Client: How does an antibody grip a helical surface that mixes acidic and basic side chains with small hydrophobic patches? My target is an HTH iclR-type domain-containing protein from Microbacteriaceae.

Target sequence: MADLSCLELQLALNTVEGVELMRALDSGPLTLSDLGRHTGVDVLPLARITRTLMGYGVLVRRQNGEYARTDISAREAVAH

Starting antibody Fv: VH: QVQLQQSGAELVKPGASVKLSCKASGYTFTDYPINWVRQRPEQGLEWIGWIVPRNGKTQYNEKFKGKATLTTDTSSSTAYMQLSRLTSEDSAVYFCARFDYPRMSVYWGQGTLVTVSA VL: DIVMTQSPATLSVTPGDRVSLSCRASQSISTRLHWYQQKSHESPRLLIKYAGQLASGIPSRFSGSGSGSDFTLSINSVEPEDVGVYYCQNDDTRTLTFGAGTKLELK

Consultant: It has to cover those patches without burying charges unpaired. The starting heavy chain lies against target His38 and Thr39, while the light chain meets Asp34 and Arg37. Numbering is sequential along each chain. Every structure and outcome here is computed, not measured.

Client: What happens with heavy-chain arginine 54 to serine and lysine 57 to arginine, plus light-chain arginine 94 to threonine?

Consultant: Affinity is expected to fall sharply, and the model cannot place the mutant reliably. Light-chain Arg94 originally hydrogen-bonds to target Arg37 and the Val41 backbone. Threonine may lack the reach, but any of the mutations could be responsible.

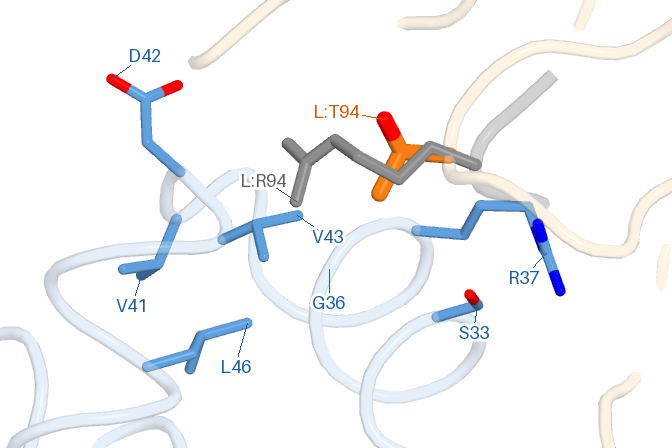
Light-chain arginine 94 to threonine near target Arg37 and Val41, with the old side chain gray, the new orange and the target blue. The close-ups each come from a single predicted structure, whose polar contacts are dashed; the discussion ignores those that don't recur across predictions.

Client: And heavy-chain lysine 57 to arginine and tyrosine 101 to leucine, with light-chain threonine 93 to isoleucine?

Consultant: This mutant is far less likely to bind, by the model, and has no dependable pose. Leucine removes the ring lying against target Asp34 and Arg37, though that mutation isn't isolated.

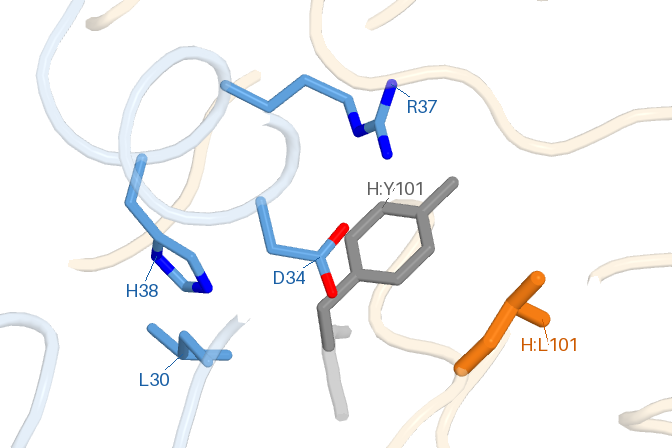
Heavy-chain tyrosine 101 to leucine, beside target Asp34, Arg37 and His38.

Client: Light-chain threonine 95 to glutamine alone?

Consultant: A large loss of affinity is expected, with no trustworthy placement. The threonine only grazes target Arg37, so contacts don't explain this.

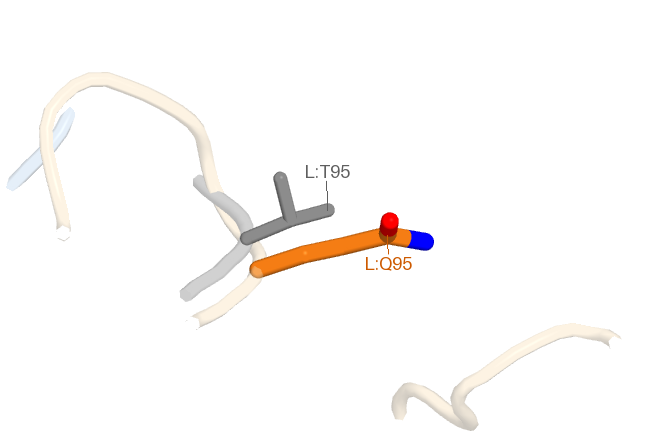
Light-chain threonine 95 to glutamine, with no target residue near enough to draw.

Client: What about heavy-chain asparagine 55 to histidine?

Consultant: By the model, binding becomes much less likely, and the pose is uncertain. Asparagine hydrogen-bonds to target Glu20 and the Thr39 backbone. A bulkier ring probably cannot reproduce that geometry.

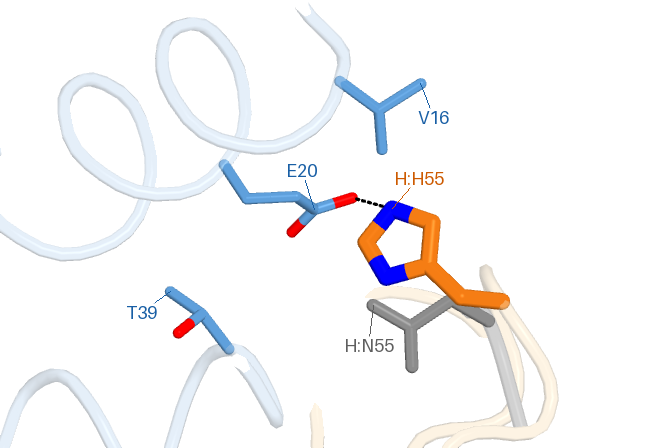
Heavy-chain asparagine 55 to histidine, near target Glu20 and Thr39.

Client: Heavy-chain arginine 54 to serine with arginine 103 to aspartate?

Consultant: The pair is expected to reduce affinity greatly, leaving no convincing complex. Serine removes a like charge near target Arg23, but also the side chain resting against Glu20. Heavy-chain Arg103 has no stable contact, yet reversing its charge could matter too.

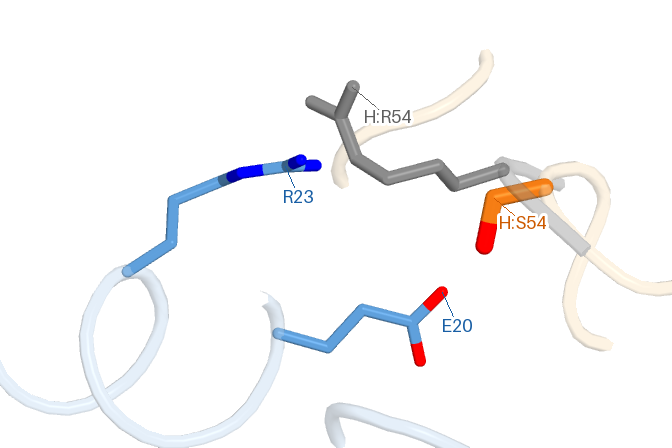
Heavy-chain arginine 54 to serine, near target Glu20 and Arg23.

Client: Take heavy-chain tyrosine 101 to serine and arginine 103 to histidine, plus light-chain threonine 93 to leucine.

Consultant: Binding is far less likely, by the model, which settles on no arrangement. Heavy-chain Tyr101 and light-chain Thr93 both border target Arg37, so that region may be disturbed.

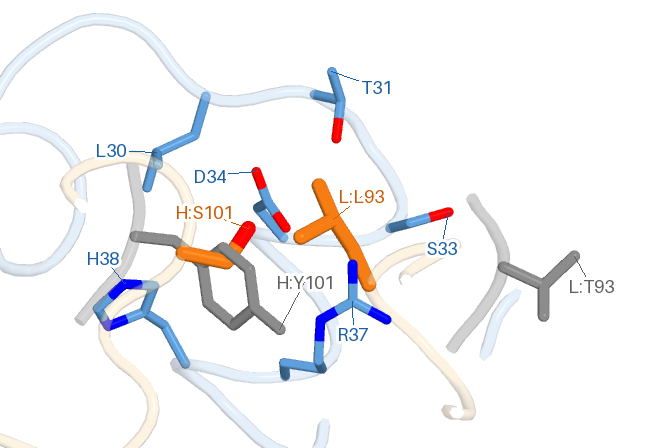
Heavy-chain tyrosine 101 to serine and light-chain threonine 93 to leucine, around target Asp34 and Arg37.

Client: How about heavy-chain aspartate 31 to phenylalanine and tyrosine 32 to proline?

Consultant: They are expected to enhance affinity greatly, and this becomes the working design. Where aspartate merely brushed target His38, phenylalanine lies across Val16, Glu17, Glu20 and Thr39. Proline keeps the His38 contact. The pose shifts, and heavy-chain Arg54 forms a salt bridge with target Glu17. Replacing an acid near glutamates with a hydrophobic ring plausibly helps, though both mutations arrive together.

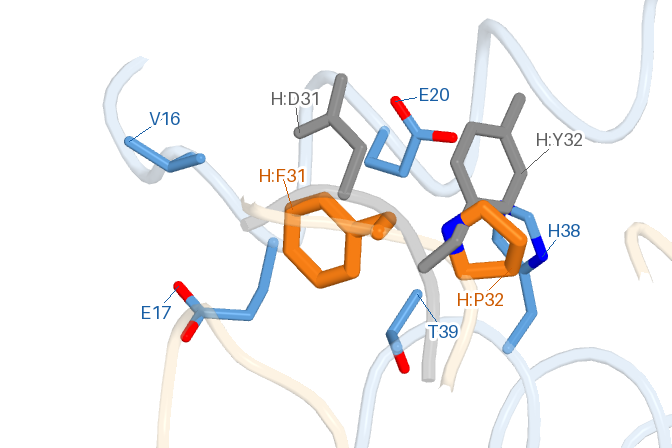
Heavy-chain aspartate 31 to phenylalanine and tyrosine 32 to proline, by target Val16, Glu20, His38 and Thr39.

Client: From there, heavy-chain phenylalanine 31 to serine?

Consultant: Expected affinity drops steeply. Serine hydrogen-bonds to target Glu20 and touches His38, but gives up Val16, Glu17 and Thr39. This single mutation suggests that covering the patch is worth more than a hydrogen bond.

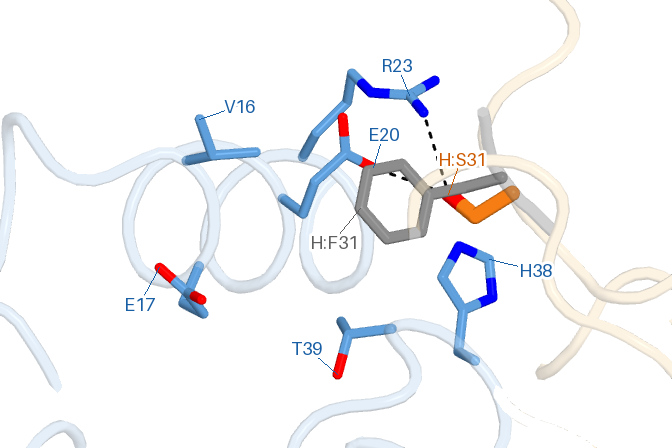
Heavy-chain phenylalanine 31 to serine, near target Val16, Glu17, Glu20 and Thr39.

Client: Heavy-chain proline 32 to methionine and arginine 103 to asparagine, with light-chain arginine 32 to proline?

Consultant: The model makes this mutant much less likely to bind and cannot position it. It sacrifices light-chain Arg32's salt bridge to target Asp34 and replaces the proline against target His38. Either might contribute.

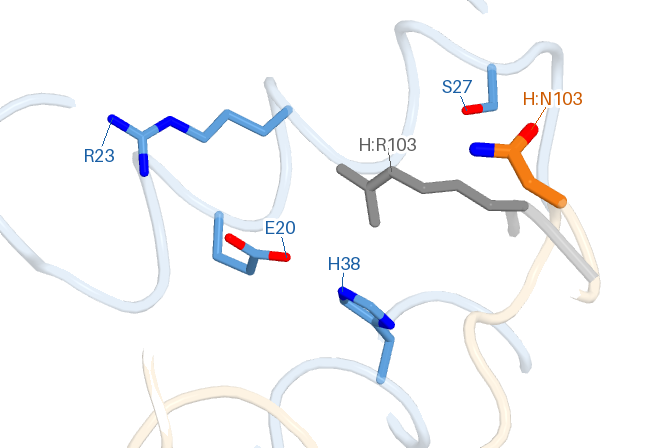
Heavy-chain arginine 103 to asparagine, near target Glu20, Arg23 and Ser27.

Client: Heavy-chain phenylalanine 31 to glycine and tyrosine 101 to leucine, with light-chain arginine 32 to threonine?

Consultant: These are expected to reduce affinity severely, and no credible pose emerges. The rings against target Val16 and Arg37 disappear along with the charge pairing with Asp34, so the blame cannot be divided.

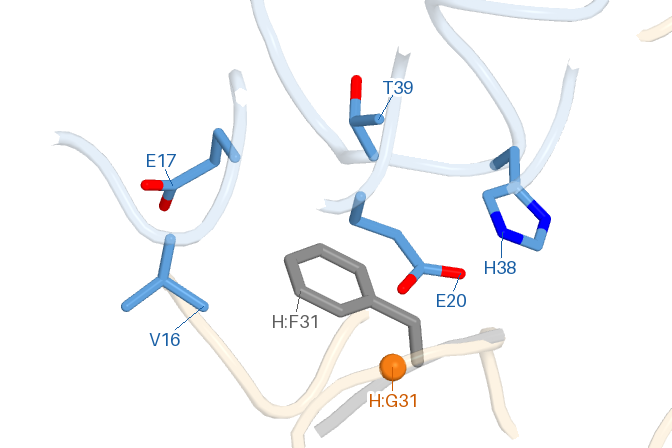
Heavy-chain phenylalanine 31 to glycine, facing target Val16, Glu20 and Thr39.

Client: What does light-chain threonine 93 to tyrosine do?

Consultant: It is expected to reduce affinity. Tyrosine keeps threonine's contact with target Ser33 and adds Arg37. The contacts don't explain the loss, although the ring may be too bulky here.

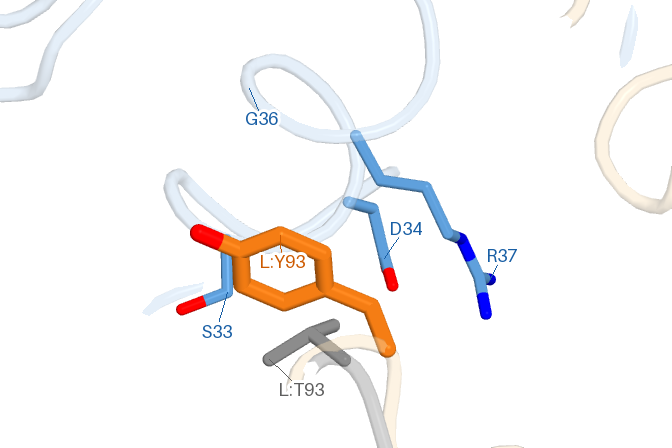
Light-chain threonine 93 to tyrosine, beside target Ser33 and Arg37.

Client: And light-chain aspartate 92 to alanine?

Consultant: This mutant is more likely to bind, by the model, and becomes the working design. Aspartate only skimmed target Arg37, whereas alanine's backbone hydrogen-bonds to Ser33. Removing an acid near target Asp34 may let the loop settle. The gain comes despite heavy-chain Arg54 losing its salt bridge to target Glu17.

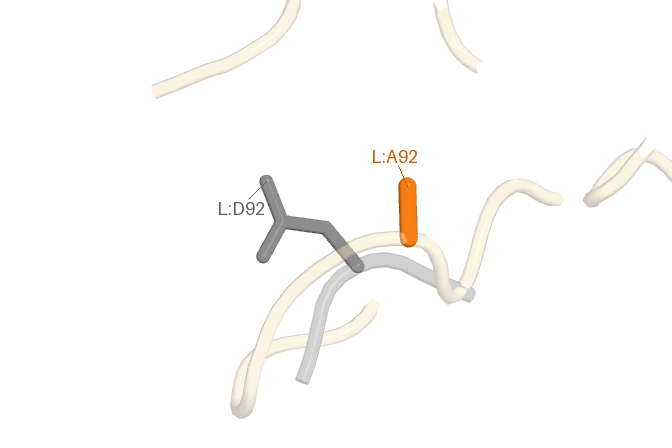
Light-chain aspartate 92 to alanine, with no target residue within drawing range.

Client: Heavy-chain phenylalanine 31 to tyrosine and tyrosine 101 to proline, plus light-chain arginine 32 to methionine?

Consultant: A steep fall in affinity is expected, with the placement unresolved. Methionine cannot form a salt bridge with target Asp34, proline removes the ring against Arg37, and tyrosine brings a hydroxyl to the Val16 patch. Their effects are inseparable.

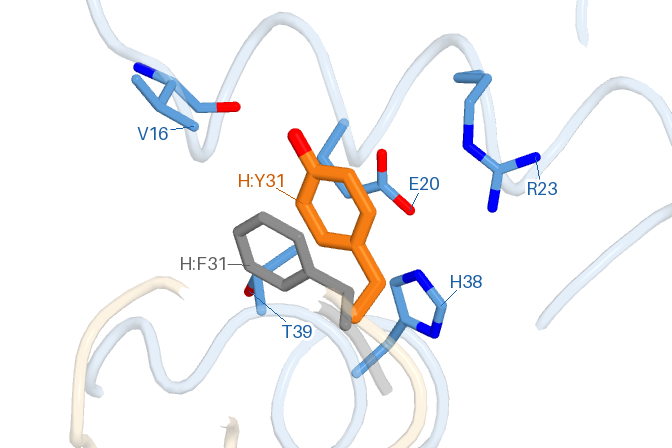
Heavy-chain phenylalanine 31 to tyrosine, near target Val16, Glu20 and His38.

Client: Heavy-chain tyrosine 101 to asparagine by itself?

Consultant: Expected affinity is about unchanged, so the working design stays. Asparagine trades the ring's contact with target Arg37 for a hydrogen bond and touches Asp34. Light-chain Asp91 gains a salt bridge to target Arg37 but also nears Asp34's like charge. A ring therefore seems dispensable here, given a suitable polar replacement.

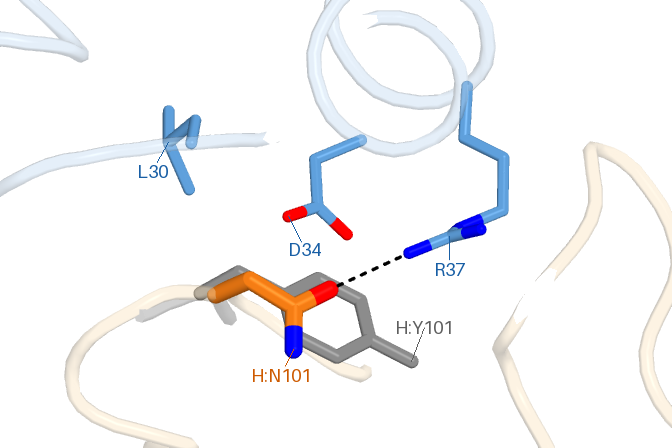
Heavy-chain tyrosine 101 to asparagine, beside target Asp34 and Arg37.

Client: Heavy-chain phenylalanine 31 to tyrosine and tyrosine 101 to tryptophan, with light-chain arginine 32 to leucine?

Consultant: By the model, this is far less likely to bind, and its orientation is unreliable. The salt bridge to target Asp34 is again removed, but the larger side chains could also crowd the interface.

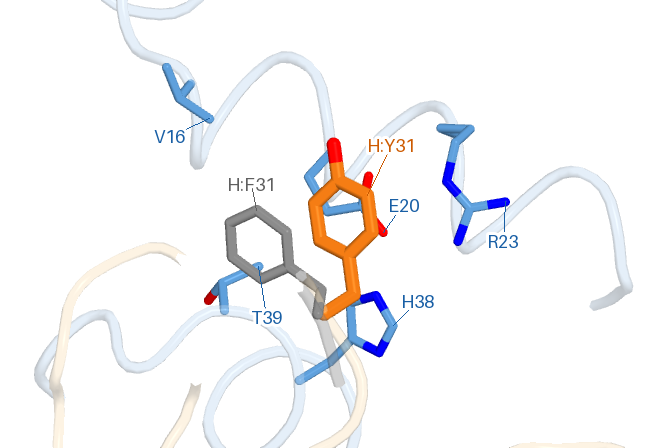
Heavy-chain phenylalanine 31 to tyrosine, facing target Val16, His38 and Thr39.

Client: Heavy-chain asparagine 55 to glycine, with light-chain aspartate 91 to isoleucine and arginine 94 to isoleucine?

Consultant: Together they are expected to reduce affinity. Glycine loses the hydrogen bonds to target Glu17 and the Thr39 backbone. Light-chain Ile91 keeps the backbone bond to target Arg37, while light-chain Ile94 no longer reaches target Val41, Asp42 or Val43. The asparagine is a suspect, given the histidine result, but isn't isolated.

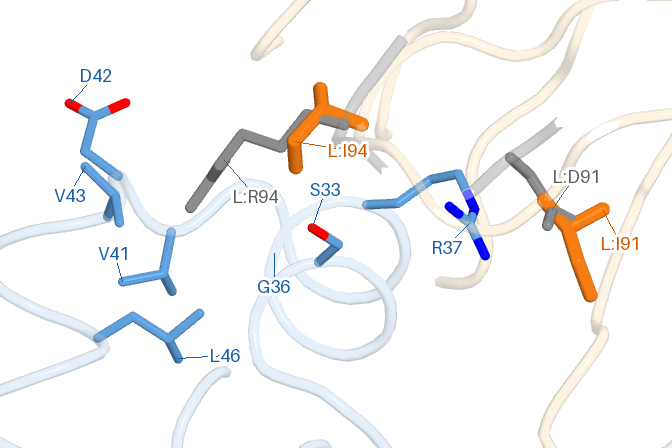
Light-chain arginine 94 to isoleucine and aspartate 91 to isoleucine, near target Gly36, Arg37 and Val41.

Client: Heavy-chain proline 33 to alanine, with light-chain threonine 31 to asparagine and arginine 94 to glutamine?

Consultant: The combination is expected to enhance affinity and is carried forward. Proline rested against target Arg37 and His38; alanine, which has the amide hydrogen proline lacks, makes a backbone-to-backbone hydrogen bond with Arg37. Light-chain position 31 has no lasting contact either way, and light-chain Gln94 gives up arginine's bond to target Val41, making only light contacts. The new backbone bond is a plausible cause, though unproven.

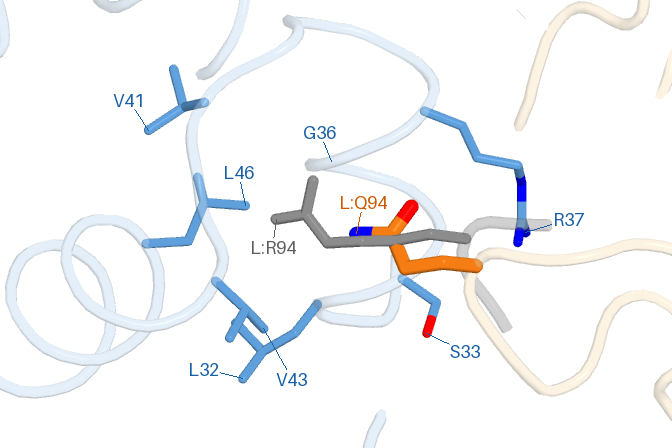
Light-chain arginine 94 to glutamine, near target Ser33, Gly36 and Arg37.

Client: Which design comes out best overall?

Consultant: That one, which is far more likely to bind than the start, by the model. It carries heavy-chain Phe31, Pro32 and Ala33, and light-chain Asn31, Ala92 and Gln94.

Its sequence: VH: QVQLQQSGAELVKPGASVKLSCKASGYTFTFPAINWVRQRPEQGLEWIGWIVPRNGKTQYNEKFKGKATLTTDTSSSTAYMQLSRLTSEDSAVYFCARFDYPRMSVYWGQGTLVTVSA VL: DIVMTQSPATLSVTPGDRVSLSCRASQSISNRLHWYQQKSHESPRLLIKYAGQLASGIPSRFSGSGSGSDFTLSINSVEPEDVGVYYCQNDATQTLTFGAGTKLELK

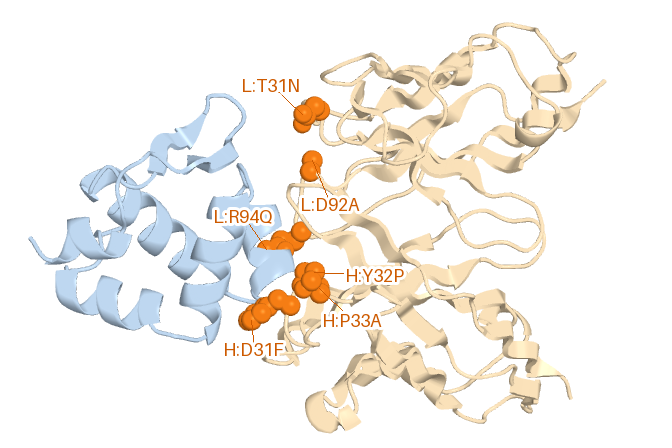
The whole final complex, target pale blue and binder pale orange, with side chains that differ from the start as orange spheres.

Client: So what does this target want?

Consultant: The predictions favor phenylalanine at heavy-chain 31, covering target Val16, Thr39 and the neighboring glutamates, with heavy-chain Pro32 against target His38. They favor asparagine at heavy-chain 55, bonding to a target glutamate and the Thr39 backbone. Target Arg37 is the hub, held by backbone hydrogen bonds from heavy-chain Ala33 and light-chain Asp91 and Thr93, with tyrosine or asparagine alongside at heavy-chain 101. Light-chain 92 does better small and uncharged. Light-chain Arg32 seems worth keeping opposite target Asp34, although it is never mutated alone.

They disfavor serine at heavy-chain 31, histidine at heavy-chain 55, tyrosine at light-chain 93 and glutamine at light-chain 95.